# Minibinder changes against an Alphaproteobacteria cyclic nucleotide-binding domain-containing protein

The target was a cyclic nucleotide-binding domain-containing protein from Alphaproteobacteria.

Target sequence: MPAPPRMNMLERDATLLWRTPLFSEIDPAQLKMLVFAAERRRLRPGQLLVRKEEVSHAAFVIIAGSVQVEVTGGSAIRHLKLGPGAIIGELALLTGKPSPVSIMAAEPLEVLKLTRELVERFISEFPEIGERMLHAWQRRVERSFADMRQMEALLRNREPAASGGASDNKSQNILHRNTKPA

Starting binder: MKEELLKYLEKNKSASDDVYIFLTELVEKGNFKKIRKIYKYFEEKKKEGAKPKEILSYLYDVIMEEDD

Predicted starting complex, target first:
Amino acid sequence: MPAPPRMNMLERDATLLWRTPLFSEIDPAQLKMLVFAAERRRLRPGQLLVRKEEVSHAAFVIIAGSVQVEVTGGSAIRHLKLGPGAIIGELALLTGKPSPVSIMAAEPLEVLKLTRELVERFISEFPEIGERMLHAWQRRVERSFADMRQMEALLRNREPAASGGASDNKSQNILHRNTKPA
Amino acid sequence: MKEELLKYLEKNKSASDDVYIFLTELVEKGNFKKIRKIYKYFEEKKKEGAKPKEILSYLYDVIMEEDD
């Protein structure tokens, strides 16, 4: 006897949200309520989830399948693929700004659409969740900053020496203070 | 090299899926000047005490700027 599909889907989807850093500090029962309220969307391979410069006011959690990032000019980026548990559009959700990239389904895709209105209502009803989500967002920003810092350091070492042999420079850990002339 | 940067991003993608996507696109297109600009924005706004939401909003603005 198969269990009702909606019950199994809610449990699976709440587990996927719980795995993301953004929702990892939220009780599963509350996550199931968010999952139940969210719009579920299905896309075929090649369909766009988000078009560059599109205003969505939403984040999307991948619950089945995967997406590819479309490079400017319409080509999909084949090496960047995000699967179940990834969350797309946190910046759009937080800022309300258009998407800087196009994102398409790489295979049959199922996502949960978390609109700004839904998330704000959820936090309003459960203020302690809002605090946990804010802390999770703070940690994600700090991690993103660390990634960008490392990226800049790698670029500086590669660019000045055409990437030959300069990677052992201890200054990689301390960014050069040399400001660009204007 | 581009490949080296892409390997780094993939190993560290758990930080934020949006940031991972944006940085990967910039690396693929060779827009390293913008990556440095994004880092500079983060440093300045963090030193000013900007809140995480404000920092992310500035990140978006820099990402969407045309280079030049």

All structures and shifts in binding were computed, and none was checked by experiment.

## L6F/S16F

L6F/S16F was predicted to boost binding greatly and was carried forward. In the binder's loop, S16 had hydrogen-bonded to target E90 and R140. F16 instead lay against both and reached target L91, W137 and V141, suggesting that this partly hydrophobic pocket suited a ring. In the first helix, L6 had no stable partner, whereas F6 met target R78. Either change could have driven the gain.

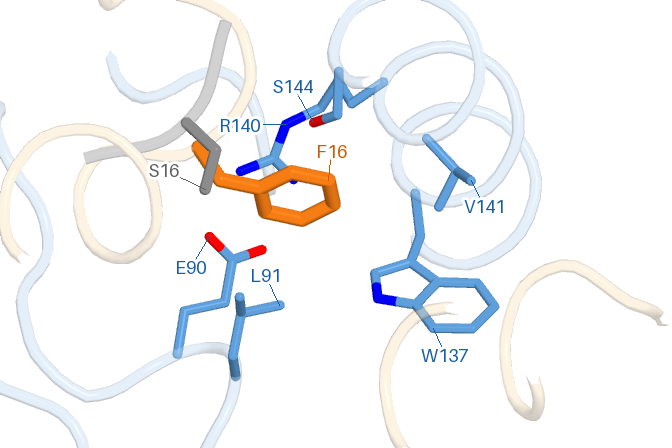
S16F, with the old side chain in gray, the new one in orange, and target residues including E90, L91, W137 and R140 in blue. These views use one predicted model apiece and draw its polar contacts as dashes; the text counts only contacts that most of the models share.

## I21V/K29F

Predicted binding was weaker with I21V/K29F, which was dropped. In the binder's second helix, the shorter V21 kept target V69 and L80 but lost L82, I88 and I103, possibly leaving a hydrophobic patch underfilled. Binder residue 29 touched target V71 as either lysine or phenylalanine.

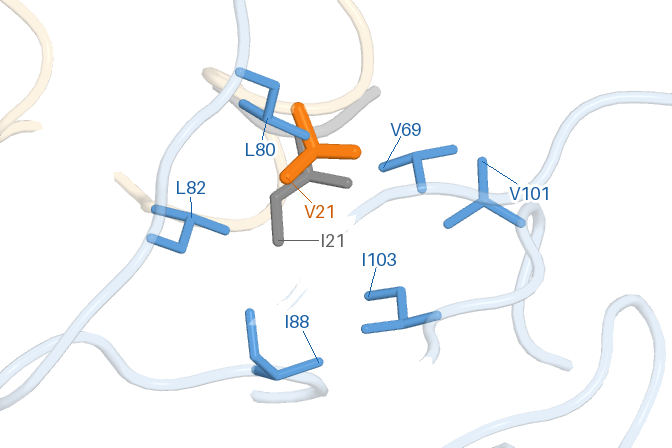
I21V beside target V69, L80, L82, I88 and I103.

## E3W/K33L

E3W/K33L was predicted to be deleterious and was discarded. Binder E3 had only grazed target R78, and W3 found no lasting partner. Neither K33 nor L33, in the third helix, steadily engaged the target, so these positions' contacts did not explain the result.

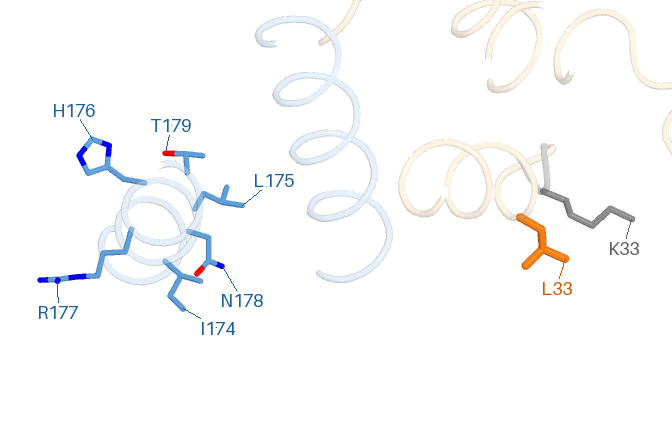
K33L with target residues I174 through T179.

## D17F/L56I

Predicted affinity decreased sharply with D17F/L56I, leaving L6F/S16F the best design so far. Binder D17, at the start of the second helix, had touched target L82 and A86 and hydrogen-bonded to the I87 backbone. F17 kept only L82. In the fourth helix, I56 retained target L91 and V141 and added L94. A poorly fitting ring at 17 was a plausible cause, though it was not tested alone.

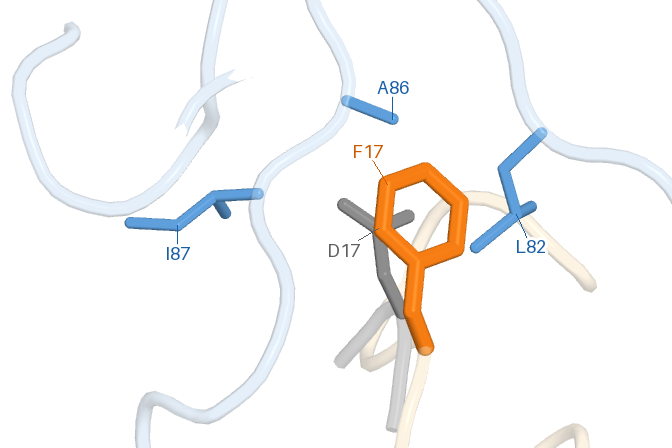
D17F beside target L82, A86 and I87.

## E10D/K37D

E10D/K37D was predicted to be neutral and was not kept. Shortening the acid at binder position 10 removed a salt bridge to target R78 but preserved contact with K81, suggesting that the bridge was dispensable. Binder residue 37 had no steady partner with either charge.

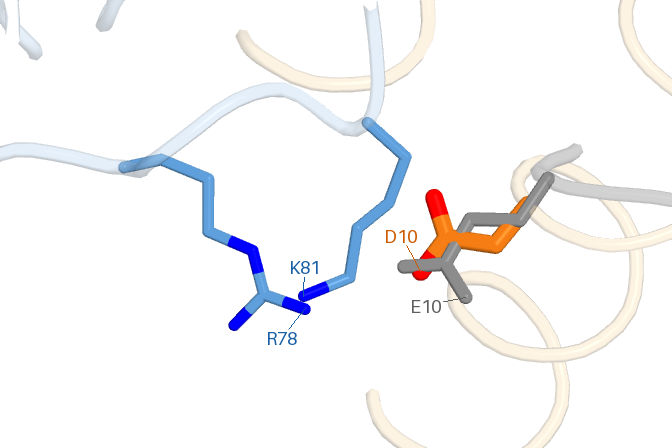
E10D beside target R78 and K81.

## F6L/Y8R/N12R/M64E

The F6L/Y8R/N12R/M64E mutant was predicted to bind far worse and was set aside. Binder Y8 had covered Q150, M151 and L154 on a target helix, while R8 reached only L154. In the binder's fourth helix, E64 kept methionine's contact with target P100 but brought a negative charge near target E53. Both lost packing and repulsion may have contributed. Binder residue 6 shifted from target R78 to H79, and residue 12 still only brushed target D147.

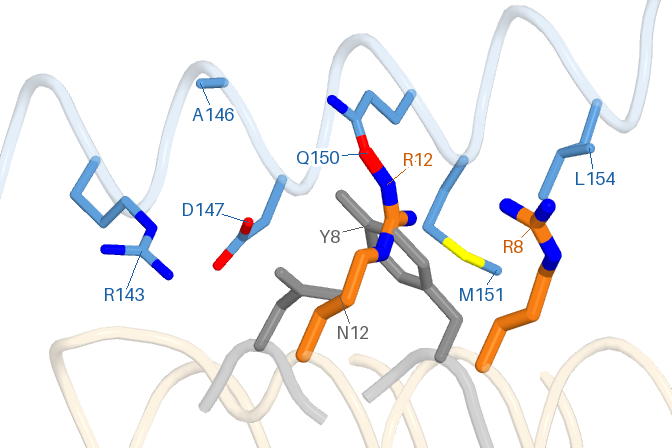
Y8R and N12R beside target D147, Q150, M151 and L154.

## F16Y/I21V/K33R/I35R

F16Y/I21V/K33R/I35R was predicted to diminish binding greatly and was dropped. The mutant could not be placed reliably on the target, so its contacts were unknown. In the earlier arrangement, binder Y16 would add a hydroxyl near target L91 and W137, and V21 would shrink a hydrophobic contact. Binder R35 would put a charge where isoleucine had met target M151 and L155. Any of these might have hurt, while binder K33 had no stable contact to lose.

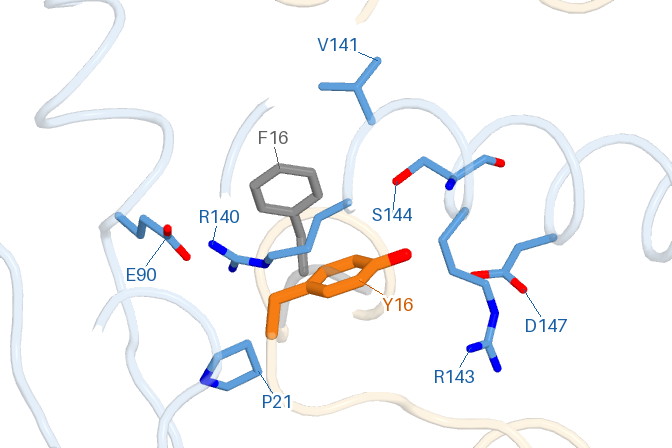
F16Y laid onto the earlier design's pose, near target E90, R140, V141 and S144.

## F6L/D17T/E43K

Predicted binding was much weaker for F6L/D17T/E43K, so L6F/S16F remained the best design so far. Binder L6 only skimmed target R78, where F6 had rested. T17 kept target L82 and the I87 backbone hydrogen bond but lost A86. In the third helix, residue 43 traded a faint contact with target R149 for packing against F145. These modest differences did not clearly explain so large a drop.

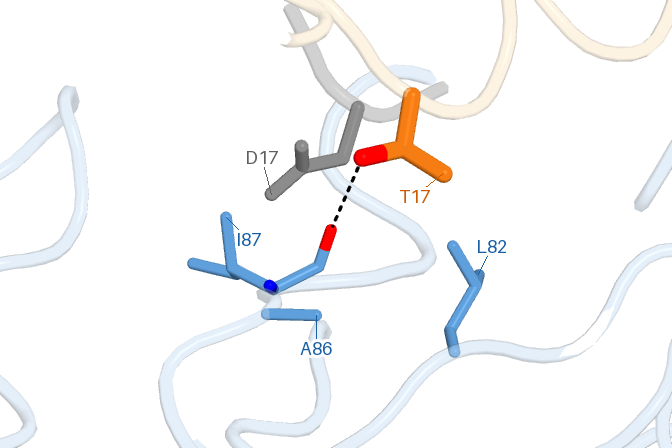
D17T beside target L82, A86 and I87.

## Y8F/A15G/F32Y

Predicted affinity increased with Y8F/A15G/F32Y, and all three changes joined L6F/S16F. Binder F8 kept tyrosine's contacts with target Q150, M151 and L154, suggesting that the ring sufficed without its hydroxyl. In the loop, G15 gave up alanine's contact with target R143 and its backbone hydrogen bond to R140, while neighboring binder S14 picked up R143. Binder residue 32 stayed against target L155. The contacts revealed no obvious source for the gain.

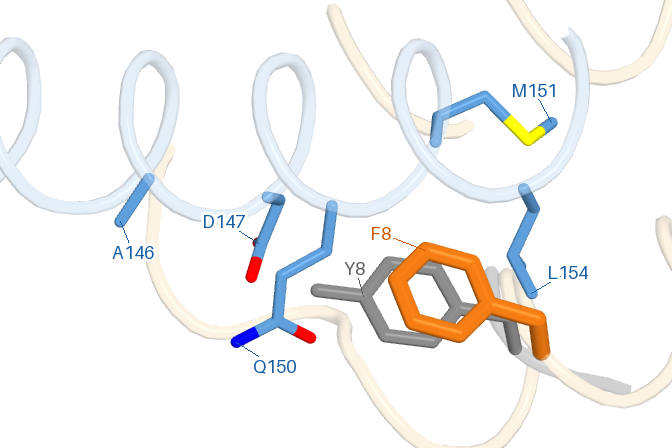
Y8F beside target D147, Q150, M151 and L154.

## F22L/E25I/E43K/I55L

F22L/E25I/E43K/I55L was predicted to be beneficial, and this mutant became the best design so far. In the binder's second helix, E25 had hydrogen-bonded to target T72 while lying among V69, V71 and V101. I25 sat against V71, P100 and V101, a nonpolar surface that plausibly suited it. The smaller binder L22 kept target P100 but lost V101. Binder residues 43 and 55 stayed on target F145 and V141, respectively. No single change could be credited.

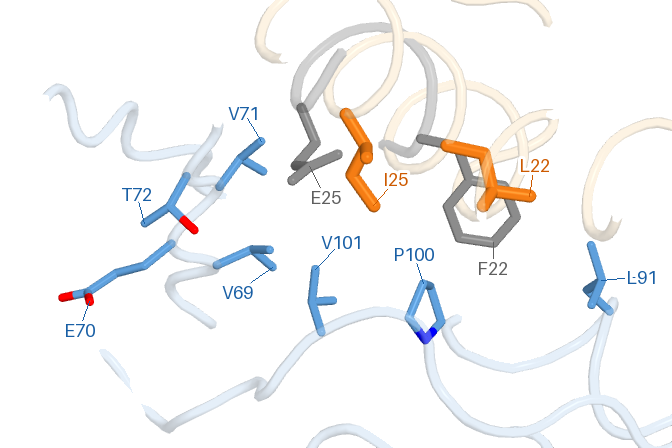
E25I and F22L beside target V71, T72, P100 and V101.

## E4Q/L9K/G15V/M64E

E4Q/L9K/G15V/M64E was predicted to bind much worse and was discarded. In the binder's first helix, Q4 lost the salt bridge to target R158, and K9 lost leucine's hydrophobic contact with target M151. Binder E64 left target P100 and sat near the like-charged E53. These losses probably outweighed anything offered by binder V15, which added packing on target R140 and kept the backbone hydrogen bond that G15 now made to it.

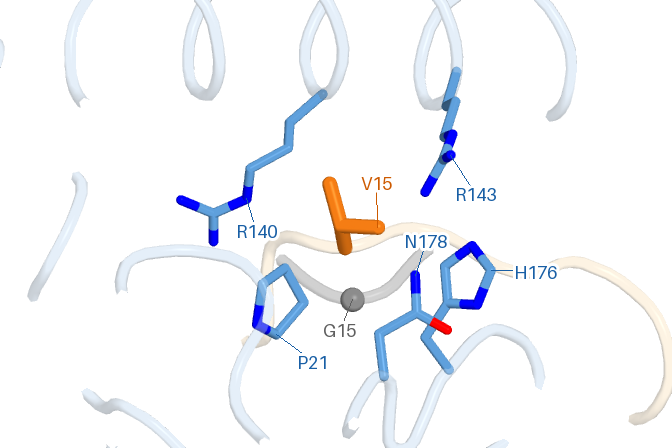
G15V beside target P21, R140 and R143.

## N12R/D17V/I63A

Predicted binding was essentially unchanged by N12R/D17V/I63A, which was not adopted. Binder N12 had scarcely reached target D147. R12 formed a salt bridge with it and a hydrogen bond to Q150, perhaps offset by the nearby positive charge of target R143. Binder V17 exchanged target A86 and the I87 backbone bond for L82 and I88, so that bond appeared replaceable. Binder residue 63 had no stable contact in either form.

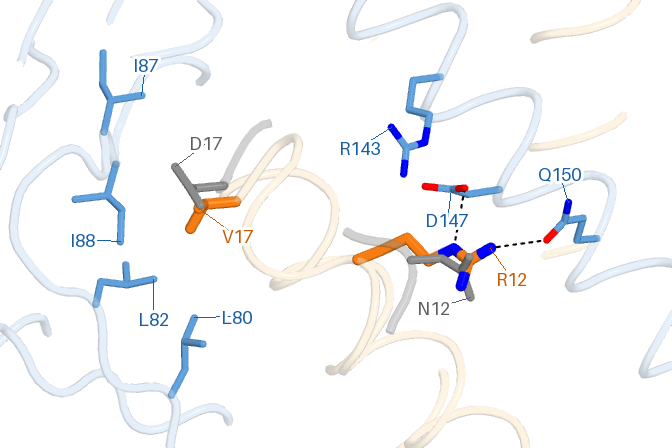
D17V and N12R with target L82, I88, R143, D147 and Q150.

## N12R/S14I/L59M

N12R/S14I/L59M was predicted to be neutral, and the best design so far stood. Binder R12 again hydrogen-bonded to target Q150 while approaching R143. I14, like the serine before it, made only glancing contacts around target R143. In the fourth helix, M59 just reached target M148, whereas L59 had no steady partner.

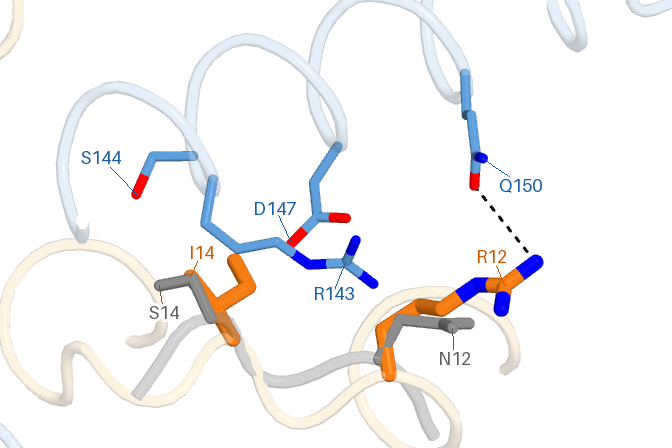
S14I and N12R beside target R143, S144, D147 and Q150.

## L9E/G15E/M64V

With L9E/G15E/M64V, predicted affinity decreased steeply, and the mutant was dropped. Binder E15 kept the backbone bond to target R140 and gained a salt bridge to R143. However, E9 lost target M151 and V64 lost target P100. The new ion pair apparently could not make up for the missing hydrophobic packing.

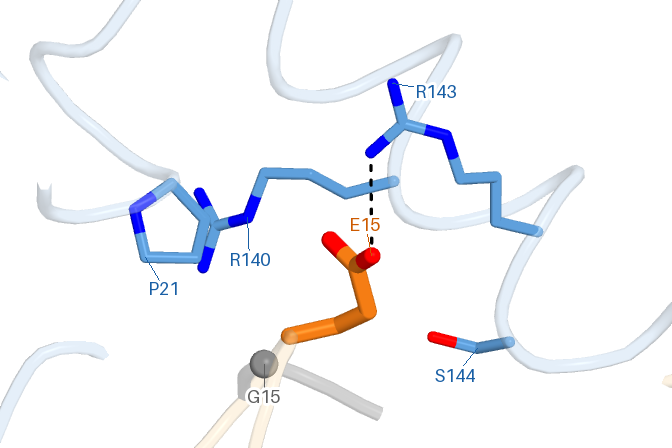
G15E beside target P21, R140, R143 and S144.

## S14V/M64D

S14V/M64D was predicted to be strongly deleterious and was not kept. Binder residue 14 remained at the fringe near target R143, while D64 lost target P100 and lay close to E53. Position 64 was the likelier cause, since every mutant replacing its methionine fared far worse. Repulsion alone could not account for the valine mutant, so a long nonpolar side chain probably mattered too.

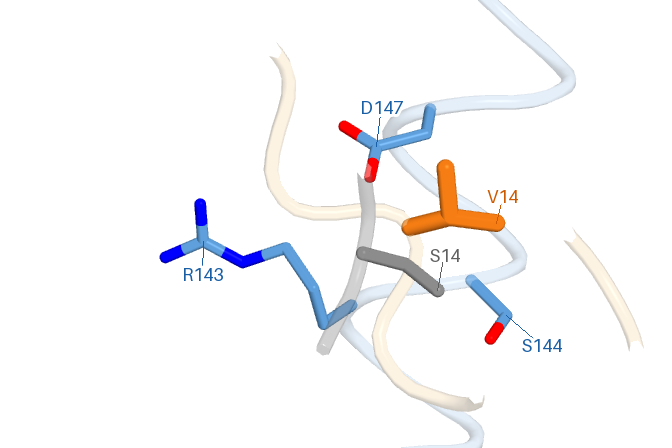
S14V beside target R143, S144 and D147.

## K13L/S14G/Y32F/P52L

K13L/S14G/Y32F/P52L was predicted to diminish binding and was set aside. At the start of the binder's fourth helix, P52 had contacted target L134, W137, Q138 and V141. L52 lost L134 and Q138 and gained L94, so proline may have seated this helix better. Binder L13 and G14 had no stable partners, and F32 kept target L155, although effects on the loop could not be excluded.

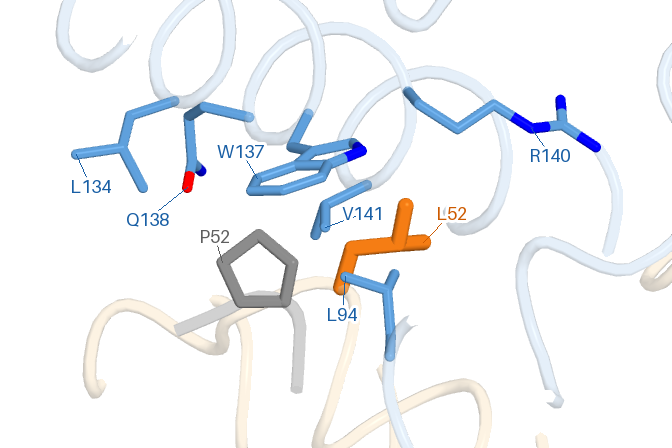
P52L beside target L94, L134, W137, Q138 and V141.

## F6L/S14G/G15A/I25S

Predicted affinity stayed about level with F6L/S14G/G15A/I25S, which was not carried forward. Binder L6 loosened the contact with target R78, G14 remained peripheral, and A15 preserved the backbone bond to target R140. S25 gave up isoleucine's packing and only brushed target V71 and T72. Neither binder F6 nor I25 therefore seemed essential, unless the loop changes compensated.

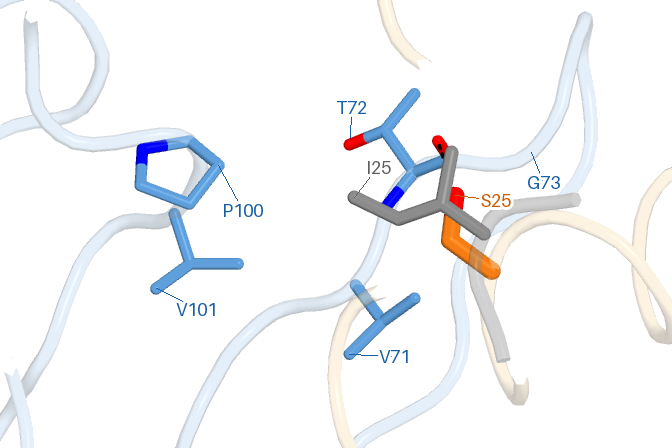
I25S beside target V71, T72, P100 and V101.

## L6F/Y8F/A15G/S16F/F22L/E25I/F32Y/E43K/I55L

The best design overall combined L6F/S16F, Y8F/A15G/F32Y and F22L/E25I/E43K/I55L. It was predicted to bind far better than the starting binder, with a confidently modeled interface.

Final binder: MKEELFKFLEKNKSGFDDVYILLTILVEKGNYKKIRKIYKYFKEKKKEGAKPKELLSYLYDVIMEEDD

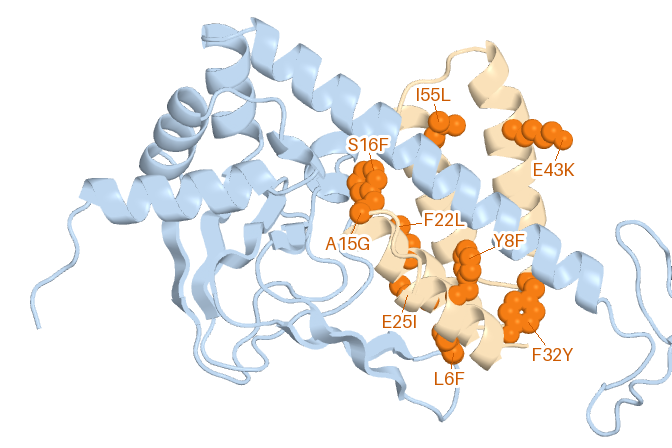
The whole final complex, with the target in pale blue, the binder in pale orange and side chains that differ from the start as orange spheres.

## What the predictions favored

The predictions favored broad hydrophobic coverage, although changes always came in groups and each position's role was inferred. Binder F16 sat by target E90, W137 and R140, with binder P52 also reaching W137. An aromatic ring at binder position 8 and leucine at 9 covered target M151. Isoleucine at 21 met target V69 and V101, and methionine at 64 rested on target P100.

Several unchanged binder residues also carried the modeled interface. D18 hydrogen-bonded to the target backbone from G89 to L91, Y39 and F42 lay against target F145, and K46 and D61 formed salt bridges with target E142 and K97, respectively.

The predictions disfavored mutants with charges at binder positions 8, 9 or 35, a shorter side chain at 21, phenylalanine or threonine at 17, or leucine at 52. Most consistently, they disfavored replacing M64 with an acid or valine. Mutants that added salt bridges from the binder's loop showed no net predicted gain.